# Nanobody designs against an Elusimicrobiota nucleotidyltransferase

The target is a nucleotidyltransferase, or possibly one domain of it, from an unclassified Elusimicrobiota organism. Its site is a helical surface where lysines, arginines and glutamates surround exposed hydrophobic side chains.

Target sequence: MDRLKIRLEESKKACKTFLDALNVKDPTTLERDGTIQRFEYTFETVWKTVQLYLTEVESLPANSPKGVFRALGESGILSASETIQALAMADDRNRTVHTYIEAVAAQIYSQLKEYSVLLSEIIRRISKKSSKV

Starting nanobody: QVQLQESGGGLVQAGGSLRLSCAASGTTLKYKRVGWYRQAPGKEREFVAAISYFGGTDYADSVKGRFTISRDNAKNTVYLQMNSLKPEDTAVYYCAVLDLLSDGLGDALYWGQGTQVTVSS

In silico complex, binder last:
């Protein structure tokens, strides 16, 4: 119980730093690469928090990023379209190992605003559910 | 700077309809969570409805089935369609841009000035 609350707060902090990085106008390549790194960290933090939430609140174990997002879809926390977007996000997370390639970095960066909103929404929704309101 | 401007309020008979608009300048609403709140005289401001980027909506129990929130990203505007209005819906209605990570009133980033809705019996 207290562990999930701590992980939710850590996830909120990660989401805020990621959102802040995306507010930079006309980013340099260094700023863009830093924003991609914040995406990587935020993605890892959030999916592991969702994993803990699913175990403690929903009794639904899942062992991978895609597994946790599919479980959120099956539980109705994510819509079908949101689930598809979350799975695509997981694919782009895996592709970040190739962001030394300019075209890959640019393509991933172009999606990060949507991913930042999706990650933030996931945390908001599970935080609301975990408060037993 | 960010400004939210509500419009569409007015006087309407019970059972009637109104459509409120919230137009934004200084920011795009596309990626924002946007909500409507209302405040009746002598009461605290209360949640009415919210819409997220992906189209998810939330409604207060008192308005479910009667009110519909929607968004037109091309016009940078959020709407509240209010049908089957009752005298108890009389209030000043405010739109707000909400923090993506919370649902509390204190977490609204920007508020509009409000528009009066009066429902006569």
């Amino acid at each position: 119980m207290d562990r999930l609350k701590i992980r939710l707060e850590e996830s909120k902090k990660a989401c805020k730093t990621f959102l802040d990085a995306l507010n930079v106008k006309d980013p340099t390549t260094l700023e863009r690469d830093g924003t991609i790194q914040r995406f990587e960290y935020t993605f890892e933090t959030v999916w592991k928090t969702v994993q803990l939430y699913l175990t403690e609140v929903e009794s639904l174990p899942a062992n991978s990023p895609k597994g946790v997002f599919r479980a959120l879809g099956e539980s109705g926390i994510l819509s079908a379209s949101e689930t598809i977007q979350a799975l695509a996000m997981a694919d782009d997370r895996n592709r970040t190992v190739h962001t030394y390639i300019e075209a890959v970095a640019a393509q991933i960066y172009s999606q990060l605003k949507e991913y930042s909103v999706l990650l933030s929404e996931i945390i908001r929704r599970i935080s609301k559910k975990s408060s037993k309101v | 700077q960010v400004q939210l401007q509500e419009s569409g309020g007015g006087l309407v008979q019970a059972g009637g309809s109104l459509r409120l608009s919230c137009a934004a300048s200084g920011t795009t609403l596309k990626y924002k969570r946007v909500g409507w709140y209302r405040q009746a005289p002598g009461k605290e401001r209360e949640f009415v409805a919210a819409i997220s980027y992906f189209g998810g909506t939330d409604y207060a129990d008192s308005v479910k089935g009667r009110f519909t929130i929607s968004r037109d990203n091309a016009k940078n505007t959020v709407y509240l369609q209010m049908n089957s209005l009752k005298p108890e819906d009389t209030a000043v209605y405010y739109c707000a841009v909400l923090d993506l990570l919370s649902d509390g009133l204190g977490d609204a980033l920007y508020w509009g000035q409000g528009t009066q809705v009066t429902v006569s019996s």

Residues are numbered sequentially along each chain, not by an antibody scheme. The nanobody begins with CDR1 and CDR2 aromatics around target V117, and CDR3 reaching between target K16 and R124. All structures and outcomes here are computed predictions, untested by experiment. Each candidate edits the incumbent, the best binder so far, and is compared with it.

## CDR3 and the CDR2 flank

The first candidate makes D99→Y in CDR3, replacing an aspartate that forms a salt bridge with target K16. Following this edit, the binder is predicted to bind far less tightly, and no reliable pose emerges. Tyrosine cannot supply the negative charge, which probably matters here, though its bulk may also interfere.

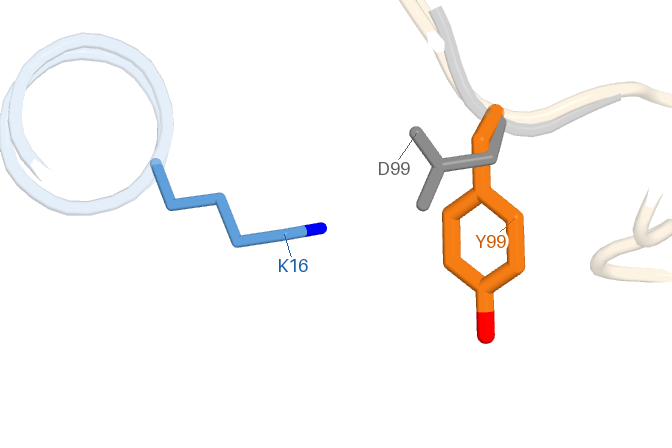
D99→Y laid onto the incumbent's pose near target K16, with the old side chain gray, the new one orange and target residues blue. Only one of the repeated predictions is pictured each time, with dashes for its possible hydrogen bonds; a bond that most other predictions lack is treated as absent in the text.

Next is G56→Y, at a CDR2 glycine with no stable contact. With tyrosine in place, predicted binding rises, and this candidate becomes the incumbent. The ring rests against target R125, while binder S52 gains contact with target E121. A flat ring suits arginine's flat guanidinium group, so the added surface plausibly explains the gain.

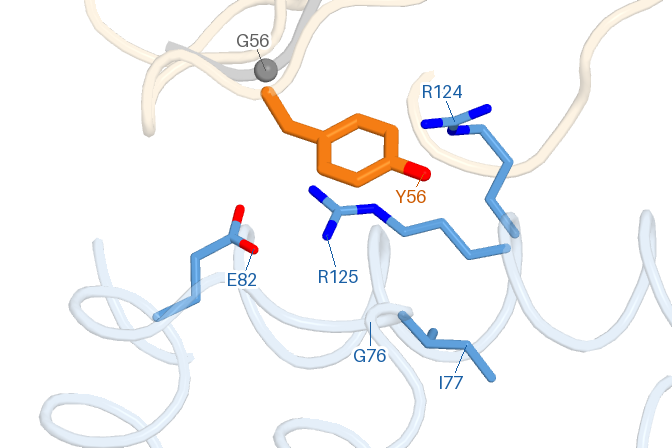
G56→Y near target E82, R124 and R125.

S52→T and Y56→D then alter the residues touching target E121 and R125, while L101→Q replaces a CDR3 leucine nestled among target K12, C15, K16, S120 and I123. With these edits, the modelled binder grips far worse and finds no dependable placement. Losing both a ring and a hydrophobic anchor could explain this, but the effects cannot be separated.

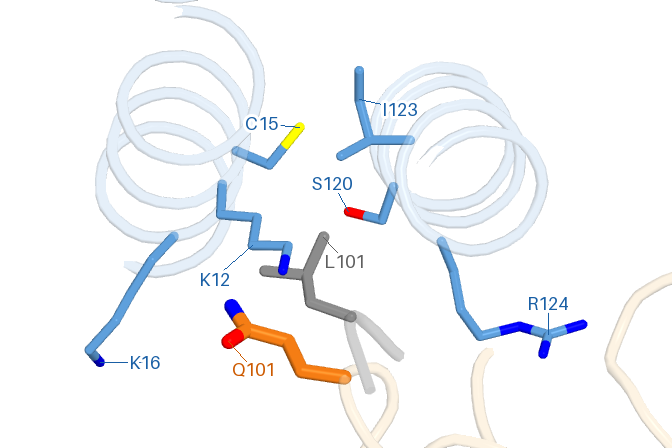
L101→Q among target K12, C15, K16, S120, I123 and R124.

Another candidate combines Y53→R, L100→I and L101→D. The CDR2 tyrosine lies against target E114 and V117, L100 touches target L19, V117 and S120, and L101 fills the pocket beside target I123. Following these edits, the binder is expected to bind far less tightly, and its pose is unresolved. Placing charges at two packing positions is a likely cost, and the isoleucine's share is unknown.

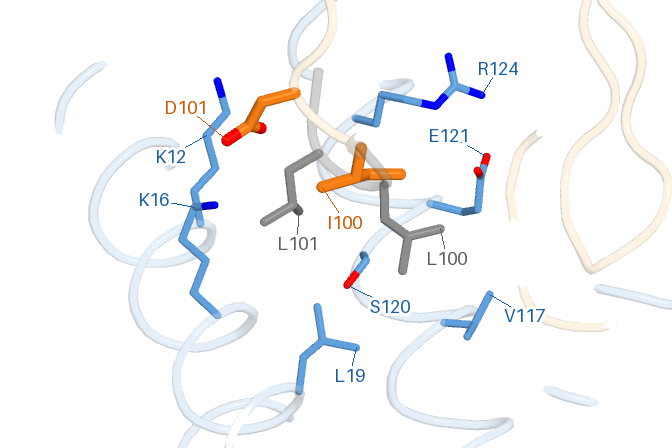
L100→I and L101→D laid onto the incumbent's pose near target K16, L19, V117 and S120.

D99→Q returns to the aspartate paired with target K16, this time with a polar, neutral replacement. With glutamine in place, predicted binding falls steeply, and the model cannot settle on a pose. Glutamine can hydrogen-bond and is slimmer than tyrosine, so the two results together point to the lost charge.

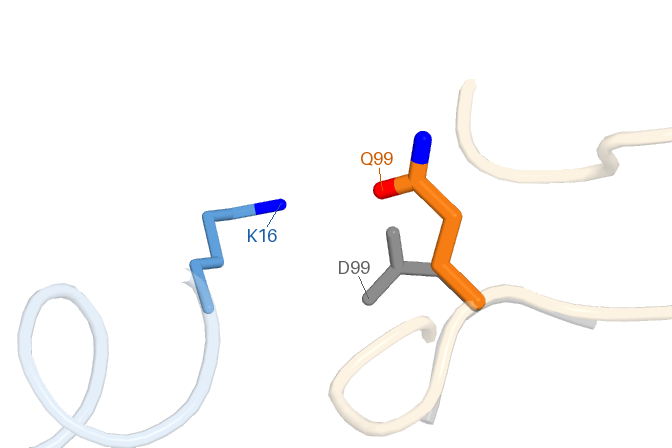
D99→Q laid onto the incumbent's pose beside target K16.

## Around CDR3 position 102

S102→R lengthens a serine that only grazes target R124. With this edit, the binder is predicted to grip worse, and the incumbent stays. The arginine also just brushes R124, so it probably brings positive charge to a basic area without finding a partner.

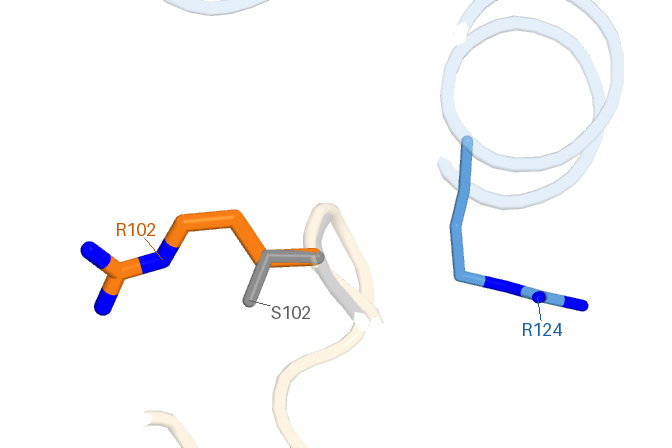
S102→R beside target R124.

The same S102→R, again replacing the serine near target R124, now comes with A108→V and L109→E, at two CDR3 positions without lasting target contact. Following these edits, the binder is predicted to bind more tightly, and all three carry forward.

R102 now forms a salt bridge with target E9, despite lying near the like-charged target K12. Neither V108 nor E109 makes steady contact. Since arginine alone does worse, one or both companions appear to help indirectly, perhaps by shaping the loop or offsetting its added charge.

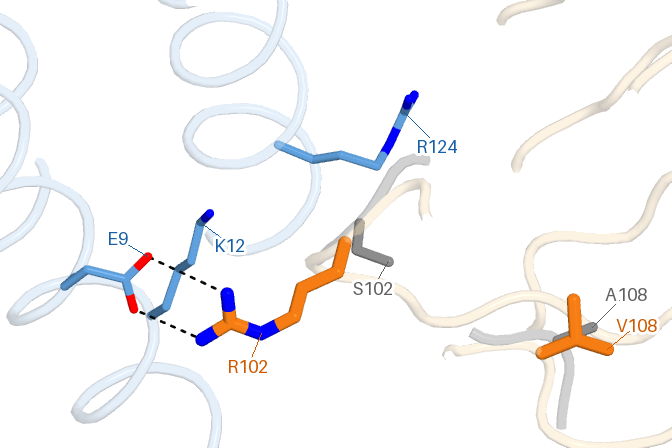
S102→R and A108→V, shown with target E9, K12 and R124.

Y53→N, L100→F and R102→N come next. Y53 packs against target E114 and V117 and hydrogen-bonds to the former, L100 touches target L19 and V117, and R102 pairs with target E9. With these edits in place, computed binding drops sharply, leaving no credible pose. The lost ring, the lost salt bridge or crowding by phenylalanine could each contribute.

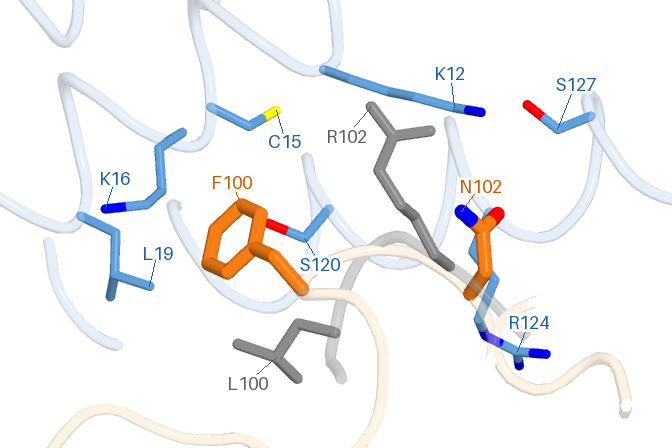
L100→F and R102→N near target K12, K16, L19, S120 and R124.

## CDR1 and the charged rim

The next candidate carries Y31→M, D58→W and L101→I. In the incumbent, Y31 of CDR1 covers target K113 and V117, D58 of CDR2 forms salt bridges with target R124 and K128, and L101 occupies its pocket. With this trio, the binder is expected to grip far worse, and its placement is uncertain. Removing the acid is a plausible cause, but the other edits change packing shapes and may matter as much.

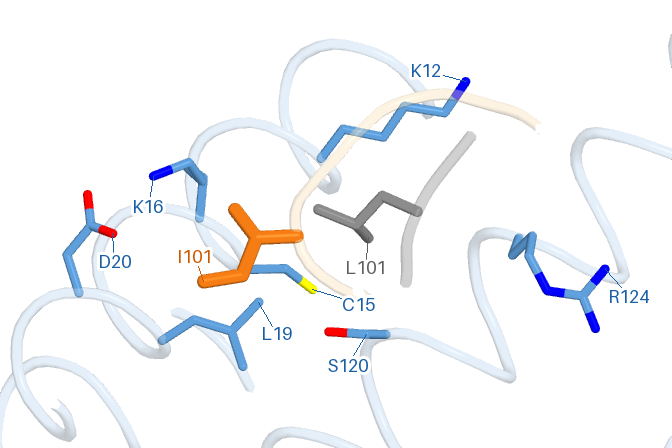
L101→I laid onto the incumbent's pose among target K12, C15, K16, L19 and S120.

Y31→L and D58→Y revisit the tyrosine on target K113 and V117 and the acid between target R124 and K128. They come with D103→E, at a CDR3 aspartate that packs and pairs with target R124. Following these edits, the modelled binder binds far less tightly, with no trustworthy pose. Glutamate preserves the charge at 103, casting suspicion on positions 31 and 58, although its extra length could also hurt.

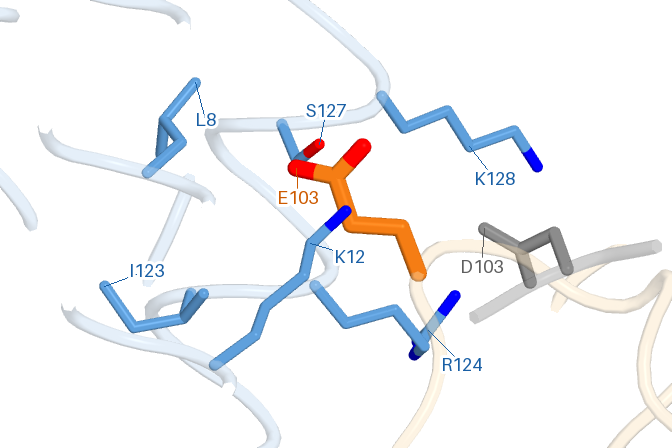
D103→E laid onto the incumbent's pose near target K12, I123, R124 and K128.

L29→F enlarges a CDR1 leucine that has no consistent target contact. With phenylalanine in place, predicted binding stays about level, and the edit is not kept. The ring also stays off the target, which likely explains the indifference. Binder R33 gains a salt bridge to target E121, without evident overall benefit.

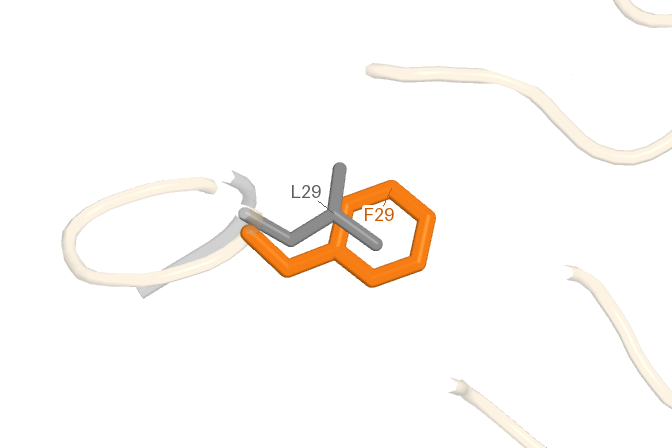
L29→F, with no target residue close enough to be drawn.

## The aromatic contacts and the CDR3 pocket

Y56→H exchanges the ring lying on target R125 for a smaller one. With histidine, the binder is predicted to grip better, and this candidate takes over as incumbent. H56 still rests on R125, so the contacts do not explain the gain. The compact ring may simply fit more comfortably.

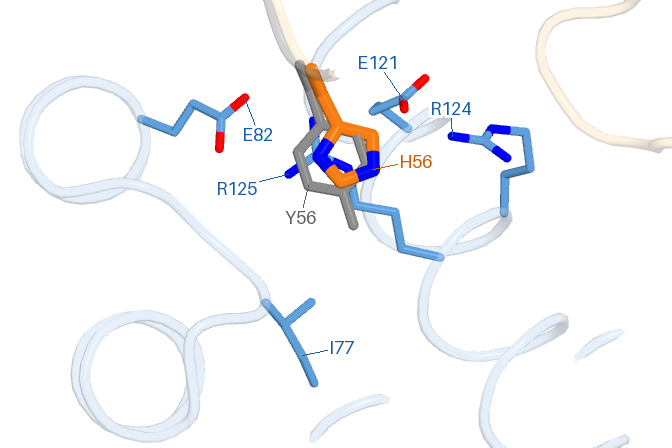
Y56→H near target E82, E121, R124 and R125.

Y31→D, R33→Q and F54→V arrive together. Y31 covers target K113 and V117, R33 leans on target R124 despite their like charges, and F54 in CDR2 spans target E82, E114, V117 and L118. Following these edits, the binder is predicted to bind far less tightly and lacks a convincing pose. Stripping two rings from around V117 probably outweighs any relief of repulsion, though no edit is isolated.

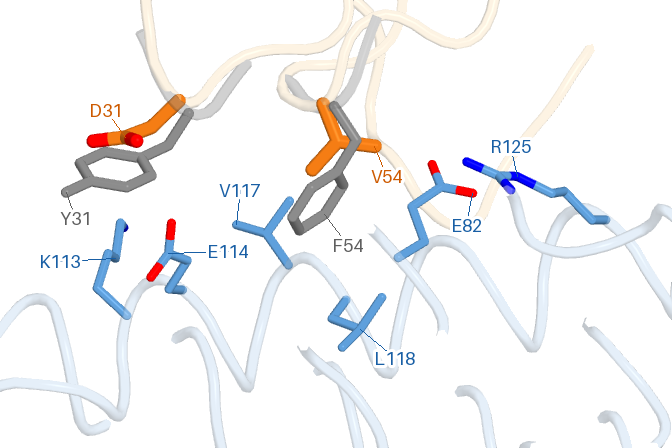
Y31→D and F54→V laid onto the incumbent's pose near target E82, K113, E114, V117 and L118.

L101→N changes only the leucine held by target K12, C15, K16, S120 and I123. With asparagine in place, computed binding falls steeply. N101 touches target K12, S120 and R124 but loses C15, K16 and I123. The pocket apparently needs a nonpolar occupant, consistent with the earlier glutamine and aspartate candidates. The isoleucine candidate leaves open whether shape matters too.

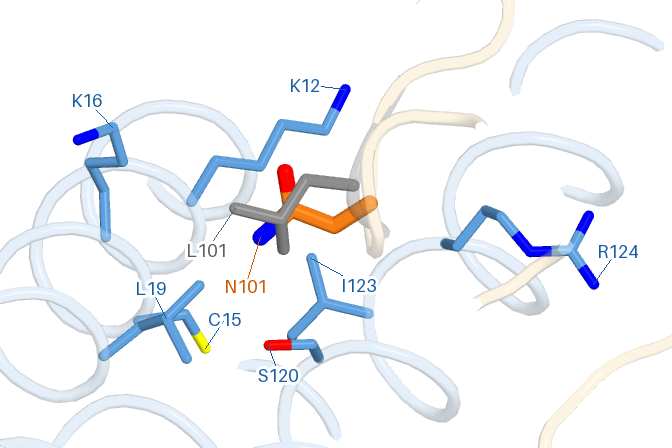
L101→N among target K12, C15, K16, S120, I123 and R124.

Y53→K replaces the tyrosine that hydrogen-bonds to target E114 and lies over both it and target V117. With lysine, the binder is expected to grip far worse, and no clear pose forms. Lysine could in principle pair with E114, but it lacks the broad ring. The arginine and asparagine candidates also lack that ring, suggesting that aromatic packing matters more here than opposite charge.

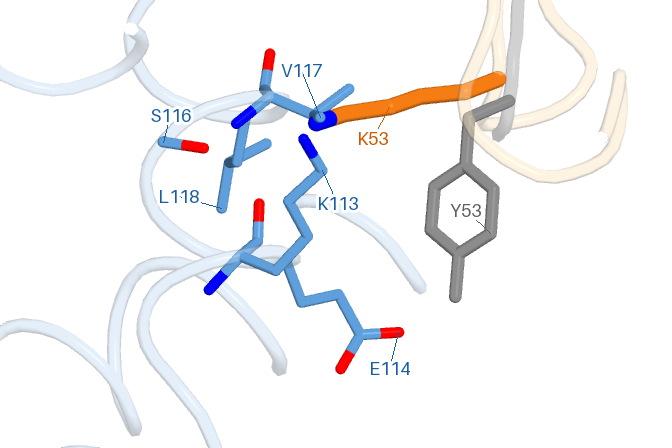
Y53→K laid onto the incumbent's pose near target K113, E114 and V117.

## What the target wants

The best design is the Y56→H candidate, which differs from the start by G56→H, S102→R, A108→V and L109→E. It is predicted to bind far better than the starting nanobody, with a confidently modelled interface.

Final nanobody: QVQLQESGGGLVQAGGSLRLSCAASGTTLKYKRVGWYRQAPGKEREFVAAISYFGHTDYADSVKGRFTISRDNAKNTVYLQMNSLKPEDTAVYYCAVLDLLRDGLGDVEYWGQGTQVTVSS

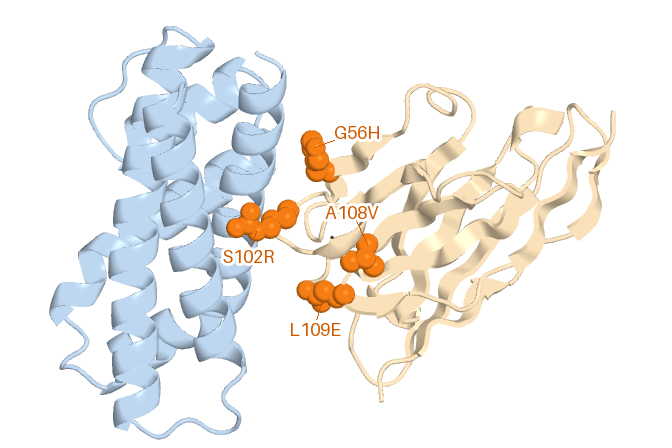
The final complex, with the target pale blue, the binder pale orange and side chains that differ from the start as orange spheres.

The predictions favor nonpolar packing surrounded by matched charges. Single edits support keeping three binder residues: L101 in the pocket by target C15 and I123, Y53 over target E114 and V117, and the acid D99, which pairs with target K16 in the earlier models. They also favor a ring at binder position 56 against target R125, with histidine ahead of tyrosine.

Binder Y31, F54 and L100 complete the packing around target V117, while binder D58 pairs with target R124 and K128, and D103 with R124. These look worth preserving, although they are only ever edited in combination. Binder R102 is favored when it reaches target E9, which it does in the company of V108 and E109.

The changes to avoid, on these predictions, are a polar side chain at binder position 101, a neutral one at 99, trading the ring at 53 for a positive charge, and adding arginine at 102 on its own.